The target is an 8-oxo-dGTP diphosphatase from Micromonosporaceae, a type of enzyme that hydrolyses oxidized nucleotides. The site, bound in the models by a nanobody, consists mostly of strands and loops and mixes acidic with nonpolar side chains.

Target sequence: MHVVVTGALVENGAVLLVHRRPTRRAYPDLWDLPGGHVEAGESELQALAREMREELGVHIVAESSSRLGDWHAGSGEDAVHVGVWQIGDWVGSPTNRAPDEHDDIAWVGISELSGLPLVHDDMAALVRSLREPDRLPRRDEARTAASPSGPEVHRCSPLRS

Starting nanobody: EVQLQASGGGFVQPGGSLRLSCAASGYAFRLTSMGWFRQAPGKEREFVSAISYKGGGTTYYADSVKGRFTISRDNSKNTVYLQMNSLRAEDTATYYCAPVVVTASGNVYPVSDYWGQGTQVTVSS

Predicted structure:
């Protein structure tokens, strides 16, 4: 069984998604949360932080992260357990640093996720239920702003209060 | 929630033309590859055509429709189209649109079991 962690960077009513290359063996051409395998000796949160640096070039704020749930797929030796985390704050601007695995990244409004082909129904349910973290602890109170029902941001987002 | 509304079907003589439209609800349309499928009575649903969401929109066609059908999309209207020319009796079917995924080998699969209402195309001599 494989243990995987994925992170939802959530700001300004949107979530950052990655698009899996059509050449991928698992879930080709579907939208997914960024993430990867939990390595020996890592916690899920440690793996989350490492994968966000490696895939997107961002440094997550650990206290802004909370576990939303999980999903399971596959069987036998290919079974996977995927932890799903919400990330409220980070340093840096996300870029696609894993172009061999993903051919696109995009900020997608949470209210507009209906109909988007995502890798798994259980992850889709978690992602579609995301909302702007309007009371998430931040290093600076000036970071909060108006939030309809979910988030979209870069670190320089107008979502400040 | 996703809604898929196919229209533009009708009765046409062999050799005639029809243009199908499929309006999709949702912001996700611009990030979604779309396809057309058809089902004749007593037959399984089969792939007709697909268009990728990216760039200029790579197109895919079943061998039976290549050169006669053209798929296109208009992201500003959340709509995918199928221009059908040189229609034949064997093209008679209910036509459906759906979000799809496309593998590197060009295989096209529907994302879900939701098909919406189709539009009937009848080609009769």
């Amino acid at each position: 069984m494989h243990v995987v962690v994925t992170g939802a960077l959530v700001e300004n009513g949107a979530v950052l998604l990655v698009h899996r290359r059509p050449t991928r063996r698992a879930y080709p051409d579907l939208w997914d949360l960024p993430g990867g395998h939990v390595e020996a000796g890592e916690s899920e949160l440690q793996a989350l932080a490492r994968e966000m640096r490696e895939e997107l070039g961002v440094h997550i704020v650990a206290e802004s992260s909370s576990r939303l749930g999980d999903w399971h797929a596959g069987s036998g030796e290919d079974a996977v357990h995927v932890g799903v985390w919400q990330i409220g704050d980070w340093v840096g601007s996300p870029t696609n640093r894993a172009p061999d695995e993903h051919d696109d990244i995009a900020w997608v409004g949470i209210s507009e996720l209906s109909g988007l082909p995502l890798v798994h129904d259980d992850m889709a349910a978690l992602v579609r239920s995301l909302r702007e973290p309007d009371r998430l602890p931040r290093r600076d109170e000036a970071r909060t702003a108006a939030s309809p029902s979910g988030p979209e941001v870069h670190r320089c987002s107008p979502l400040r209060s | 929630e996703v809604q898929l509304q196919a229209s533009g079907g009708g009765f046409v003589q062999p050799g005639g033309s029809l243009r199908l439209s499929c309006a999709a609800s949702g912001y996700a349309f611009r990030l979604t590859s779309m396809g057309w499928f058809r089902q004749a009575p007593g037959k399984e649903r089969e792939f007709v055509s697909a268009i990728s969401y990216k760039g200029g929109g790579t197109t895919y066609y079943a061998d039976s429709v290549k050169g006669r059908f053209t798929i296109s999309r208009d992201n500003s209207k959340n709509t995918v189209y199928l221009q059908m020319n040189s229609l034949r009796a064997e093209d008679t079917a209910t036509y459906y649109c759906a979000p799809v995924v496309v593998t590197a080998s060009g295989n096209v699969y529907p994302v879900s079991d939701y098909w919406g209402q189709g539009t009937q195309v009848t080609v009769s001599s």

All structures and binding outcomes here come from computation, not measurement. Residues are numbered sequentially along each chain rather than by an antibody scheme.

At the start, L31 in the binder's CDR1 lies against target W31. In CDR2, Y53 meets target H19, W31 and D104, while K54 forms a salt bridge with target D103. CDR3 reaches target P22, T23, D29, L30 and P117. Each trial modifies the current lead, the best design so far, and is compared with it.

## Trial 1: Position 104

A104→Y, in CDR3, is predicted to be damaging. The alanine rests against target T23 and shares a backbone hydrogen bond with target P22, whereas the tyrosine variant cannot be placed reliably on the target. So close an approach may leave no room for an aromatic ring. Alanine stays.

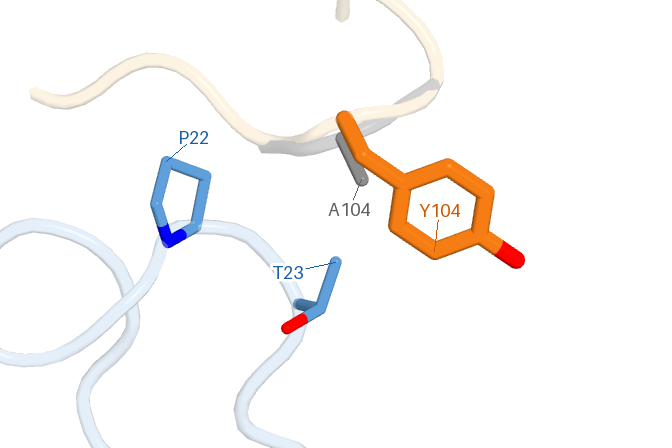
A104→Y overlaid on the earlier pose near target P22 and T23, with the old side chain gray, the new one orange and target residues blue. The close-ups each come from a single predicted structure, whose polar contacts are dashed; the discussion ignores those that don't recur across predictions.

## Trial 2: Positions 101 and 103

The CDR3 pair V101→L/T103→I is predicted to be tolerated, with no clear gain. The binder shifts, and residue 101 keeps target L30 while exchanging target D29 for P117. Isoleucine settles against target P28, which threonine only grazed. These nonpolar contacts bring no evident net benefit, and the pair is not adopted.

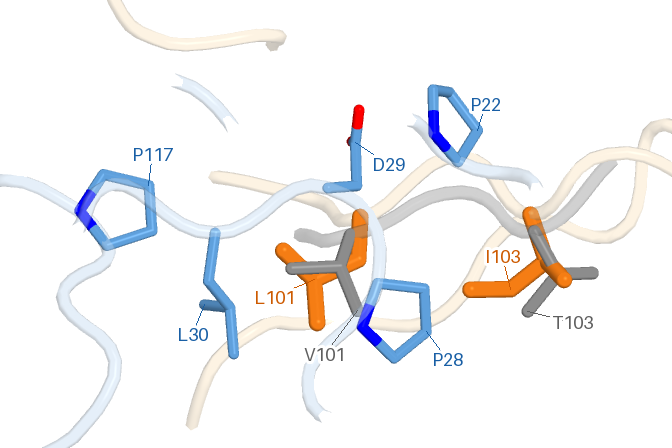
V101→L/T103→I with target P22, P28, D29, L30 and P117.

## Trial 3: Position 33

In CDR1, S33→D is predicted to diminish binding. The serine lies just within reach of target D29, and with aspartate no dependable binding arrangement emerges. Repulsion between neighbouring carboxylates is a likely cause, and serine is retained.

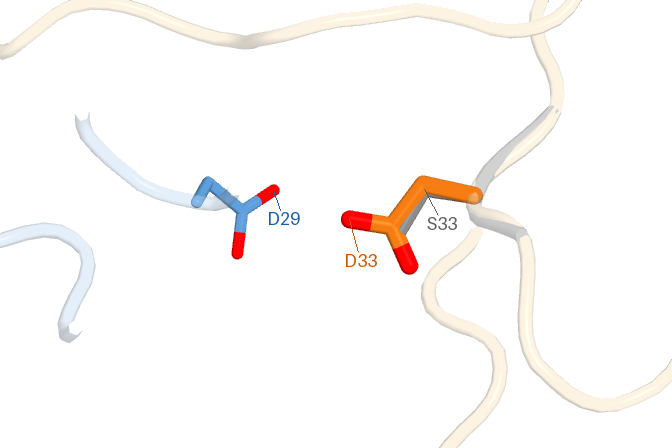
S33→D overlaid on the earlier pose beside target D29.

## Trial 4: Position 102

V102→P is predicted to destabilize the complex. This CDR3 valine hydrogen-bonds to target D29 through its backbone, while the proline variant's placement is uncertain. Proline lacks an amide hydrogen and restricts the main chain, so it may remove that bond or distort the loop. It is set aside.

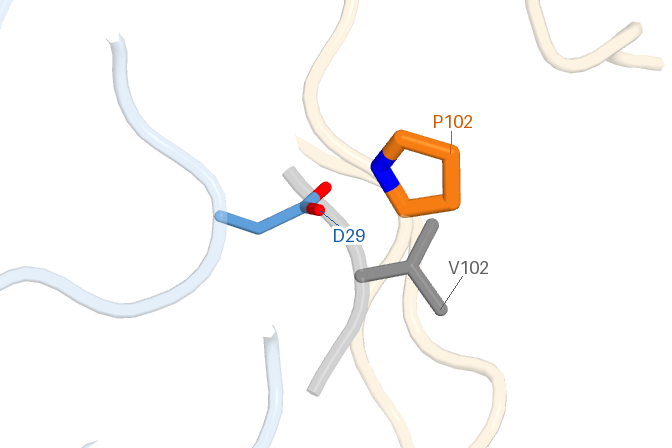
V102→P beside target D29.

## Trial 5: Position 102 again

V102→M is predicted to boost binding. Methionine makes the same backbone hydrogen bond to target D29 as valine, so the contacts do not explain the gain. The variant becomes the current lead.

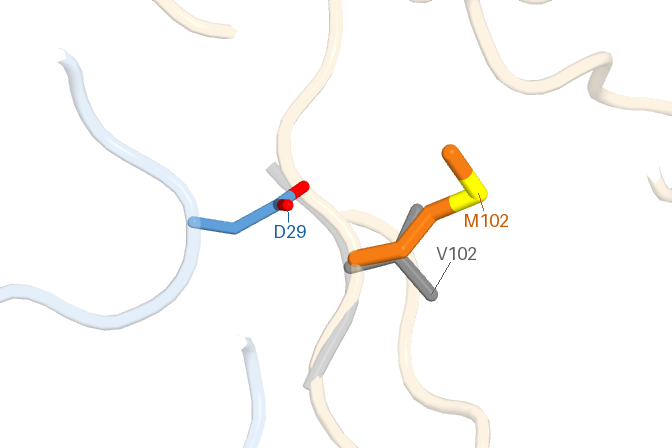
V102→M beside target D29.

## Trial 6: A smaller residue at 102

M102→A scores about level with the current lead. The backbone bond to target D29 survives. Elsewhere, binder V2 gains contact with target G115, and binder A104 loses its hydrogen bond to target P22. A long side chain thus seems unnecessary at 102, where the backbone may matter more. Methionine remains in place.

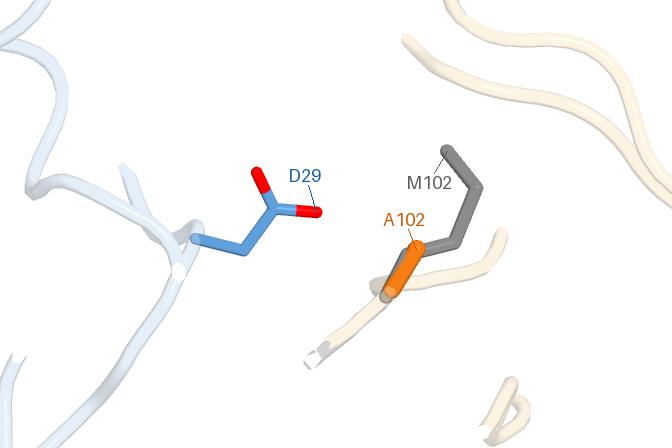
M102→A beside target D29.

## Trial 7: Positions 26 and 30

Together, G26→D/R30→Y in CDR1 are predicted to be damaging. Beforehand, the glycine skims target E112 and S114, and the arginine skims target W107 and E112. The variant docks differently, with neither new residue in sustained contact. Adding an acid and removing a base near a glutamate is plausibly unfavourable, though the effects cannot be separated. Both are dropped.

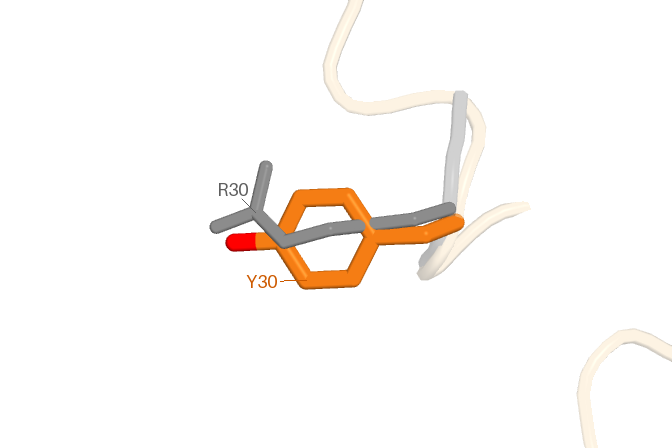
R30→Y with the old binder overlaid on the new pose and no target residue near enough to draw.

## Trial 8: Positions 28 and 101

A28→T/V101→S is predicted to be advantageous. In CDR1, alanine only brushed target V108, E112 and L116. Threonine fits against target E112 and L116, hydrogen-bonds to the E112 backbone, and makes a main-chain bond with target G115. In CDR3, serine keeps valine's contact with target L30 but not D29. The binder shifts, and its Y27 loses contact with target G115.

Threonine, offering both a hydroxyl and a methyl group, is a plausible source of the gain, but neither substitution is tested alone. Both enter the current lead.

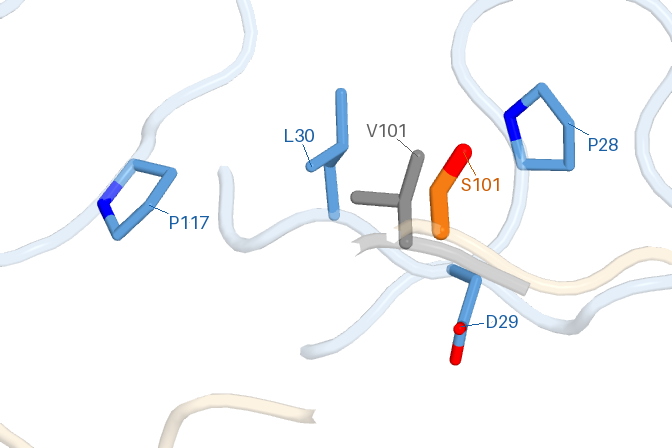
V101→S with target P28, D29, L30 and P117.

## Trial 9: Position 52

The CDR2 substitution S52→Y scores below the current lead. Serine has no lasting target contact, whereas tyrosine presses against target H19, P22 and D29 and hydrogen-bonds to target D103. Binder S33 also gains a bond to target D29. However, the binder moves, suggesting that accommodating the ring costs more than these contacts return. Serine is kept.

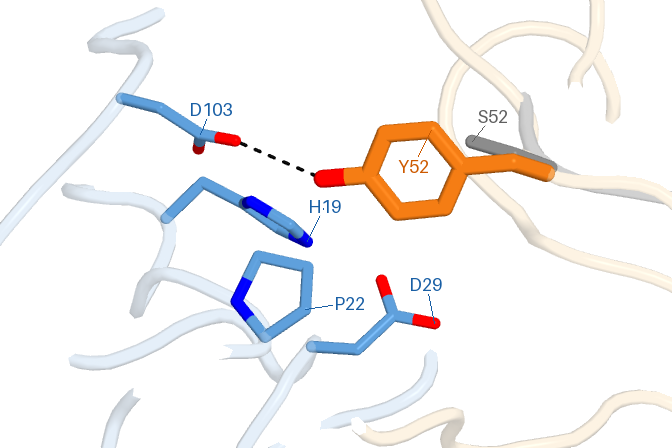
S52→Y with target H19, P22, D29 and D103, the old binder overlaid on the new pose.

## Trial 10: Position 101

S101→N is predicted to diminish binding sharply. Serine sits against target L30, but asparagine makes only glancing contact with target P28, D29 and L30. As the pose adjusts, binder T32 loses contact with target P117. Size alone is an unlikely cause, since leucine was tolerated in trial 2, so the polar amide may fit poorly here. Serine stays.

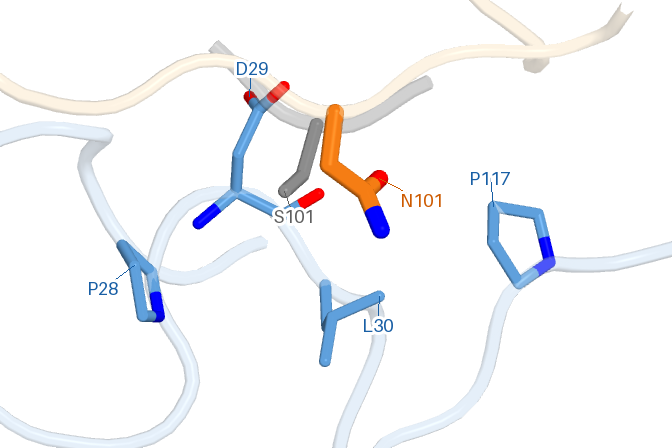
S101→N with target P28, D29, L30 and P117.

## Trial 11: Positions 31 and 54

L31→V/K54→R is predicted to be severely damaging. The CDR1 leucine lies against target W31 and L116, with a backbone hydrogen bond to W31. The CDR2 lysine holds target D103 through a salt bridge and a bond to its backbone. The variant has no trustworthy pose and is discarded. Valine may be too short, or arginine's broad tip may fit badly, but neither can be singled out.

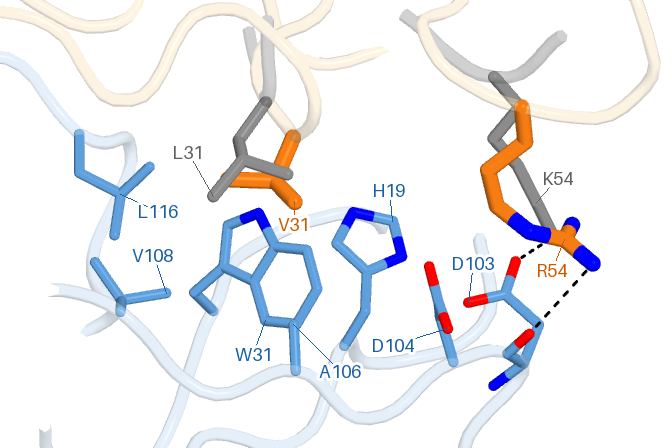
L31→V/K54→R with target H19, W31, D103, D104, A106, V108 and L116.

## Trial 12: Position 111

With V111→M in CDR3, the design scores far below the current lead. Valine rests on target P117, whereas methionine meets target L30 instead, in a shifted pose. A compact, branched side chain probably suits the proline ring better than a long, flexible one. Valine is retained.

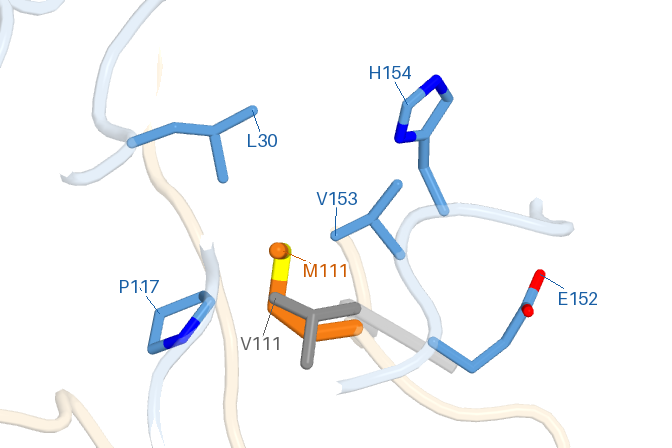
V111→M with target L30, P117, E152, V153 and H154, the old binder overlaid on the new pose.

## Trial 13: Position 103

T103→S is predicted to stabilize the complex. Both residues at this CDR3 position make only marginal contact with target P22 and P28. Removing the methyl group shifts the pose, but the contacts offer no clear reason for the improvement. Serine is carried forward.

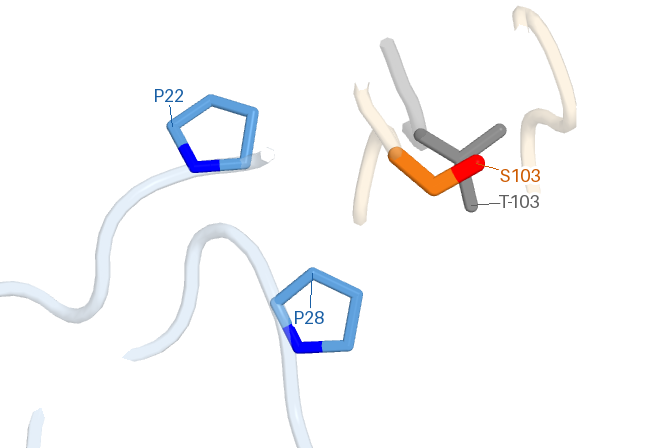
T103→S with target P22 and P28.

## Trial 14: Position 52 again

S52→Y, now on the lead carrying S103, is predicted to be strongly damaging. Tyrosine again reaches target H19, P22, D29 and D103, where serine had no persistent partner. This time the accompanying shift costs binder R30 its salt bridge with target E112. Bulk here appears to disturb the wider interface, and tyrosine is again rejected.

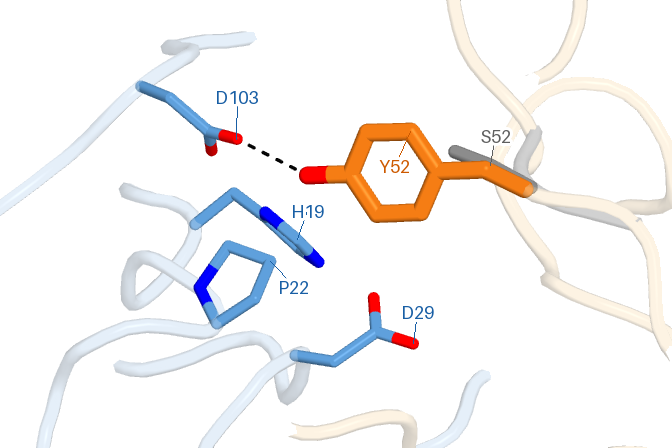
S52→Y near target H19, P22, D29 and D103, with the old binder superimposed on the new pose.

## Trial 15: Position 109

Y109→R, in CDR3, scores above the current lead. Neither residue contacts the target consistently, so direct interactions do not account for the result, although the pose shifts. A positive charge might favour the acidic target from a distance or alter the loop's shape. Arginine joins the current lead.

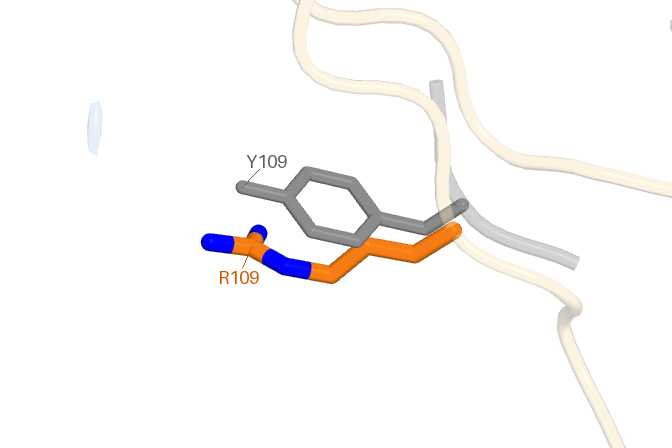
Y109→R, with no target residue near enough to draw.

## Trial 16: Positions 31 and 111

L31→P/V111→P is predicted to destabilize the complex greatly. The leucine supplied a backbone bond to target W31 and packing against target W31 and L116, while the valine covered target P117. No reliable pose is found with the prolines, which may disrupt that bond or reshape CDR1 and CDR3. Their separate effects are unknown, and neither is kept.

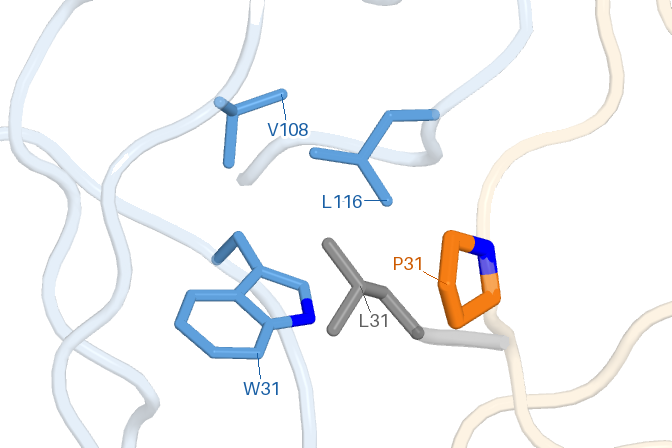
L31→P overlaid on the earlier pose near target W31, V108 and L116.

## The resulting design

The best design carries A28→T/V101→S/V102→M/T103→S/Y109→R. It scores far above the starting nanobody, and its interface is predicted with confidence.

Final sequence: EVQLQASGGGFVQPGGSLRLSCAASGYTFRLTSMGWFRQAPGKEREFVSAISYKGGGTTYYADSVKGRFTISRDNSKNTVYLQMNSLRAEDTATYYCAPVSMSASGNVRPVSDYWGQGTQVTVSS

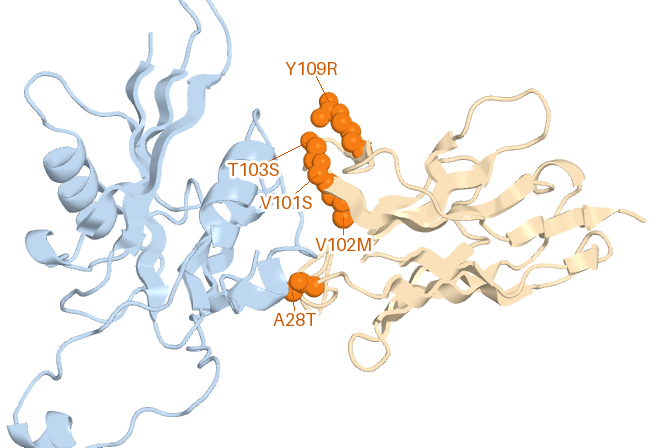
The whole final complex, with the target pale blue, the binder pale orange and side chains that differ from the start as orange spheres.

For this target, the predictions favour an interface shared by all three binder loops. In CDR1, T28 combines hydrogen bonding and packing around target E112, G115 and L116, while positively charged R30 pairs with target E112. Binder L31 offers a nonpolar surface to target W31 and L116, and the binder's small T32 and S33 meet target P117 and D29, respectively. In CDR2, aromatic Y53 lies against target H19 and W31 and bonds to target D104, while K54 complements target D103.

In CDR3, the models favour small residues at 101, 103 and 104, backbones at 102 and 104 free to bond with target D29 and P22, a compact valine at 111 against target P117, and arginine over tyrosine at 109. They argue against added negative charge near target D29 or E112, proline where the binder's backbone forms hydrogen bonds, asparagine at binder position 101, and extra bulk at binder positions 52, 104 or 111, even when it creates new contacts.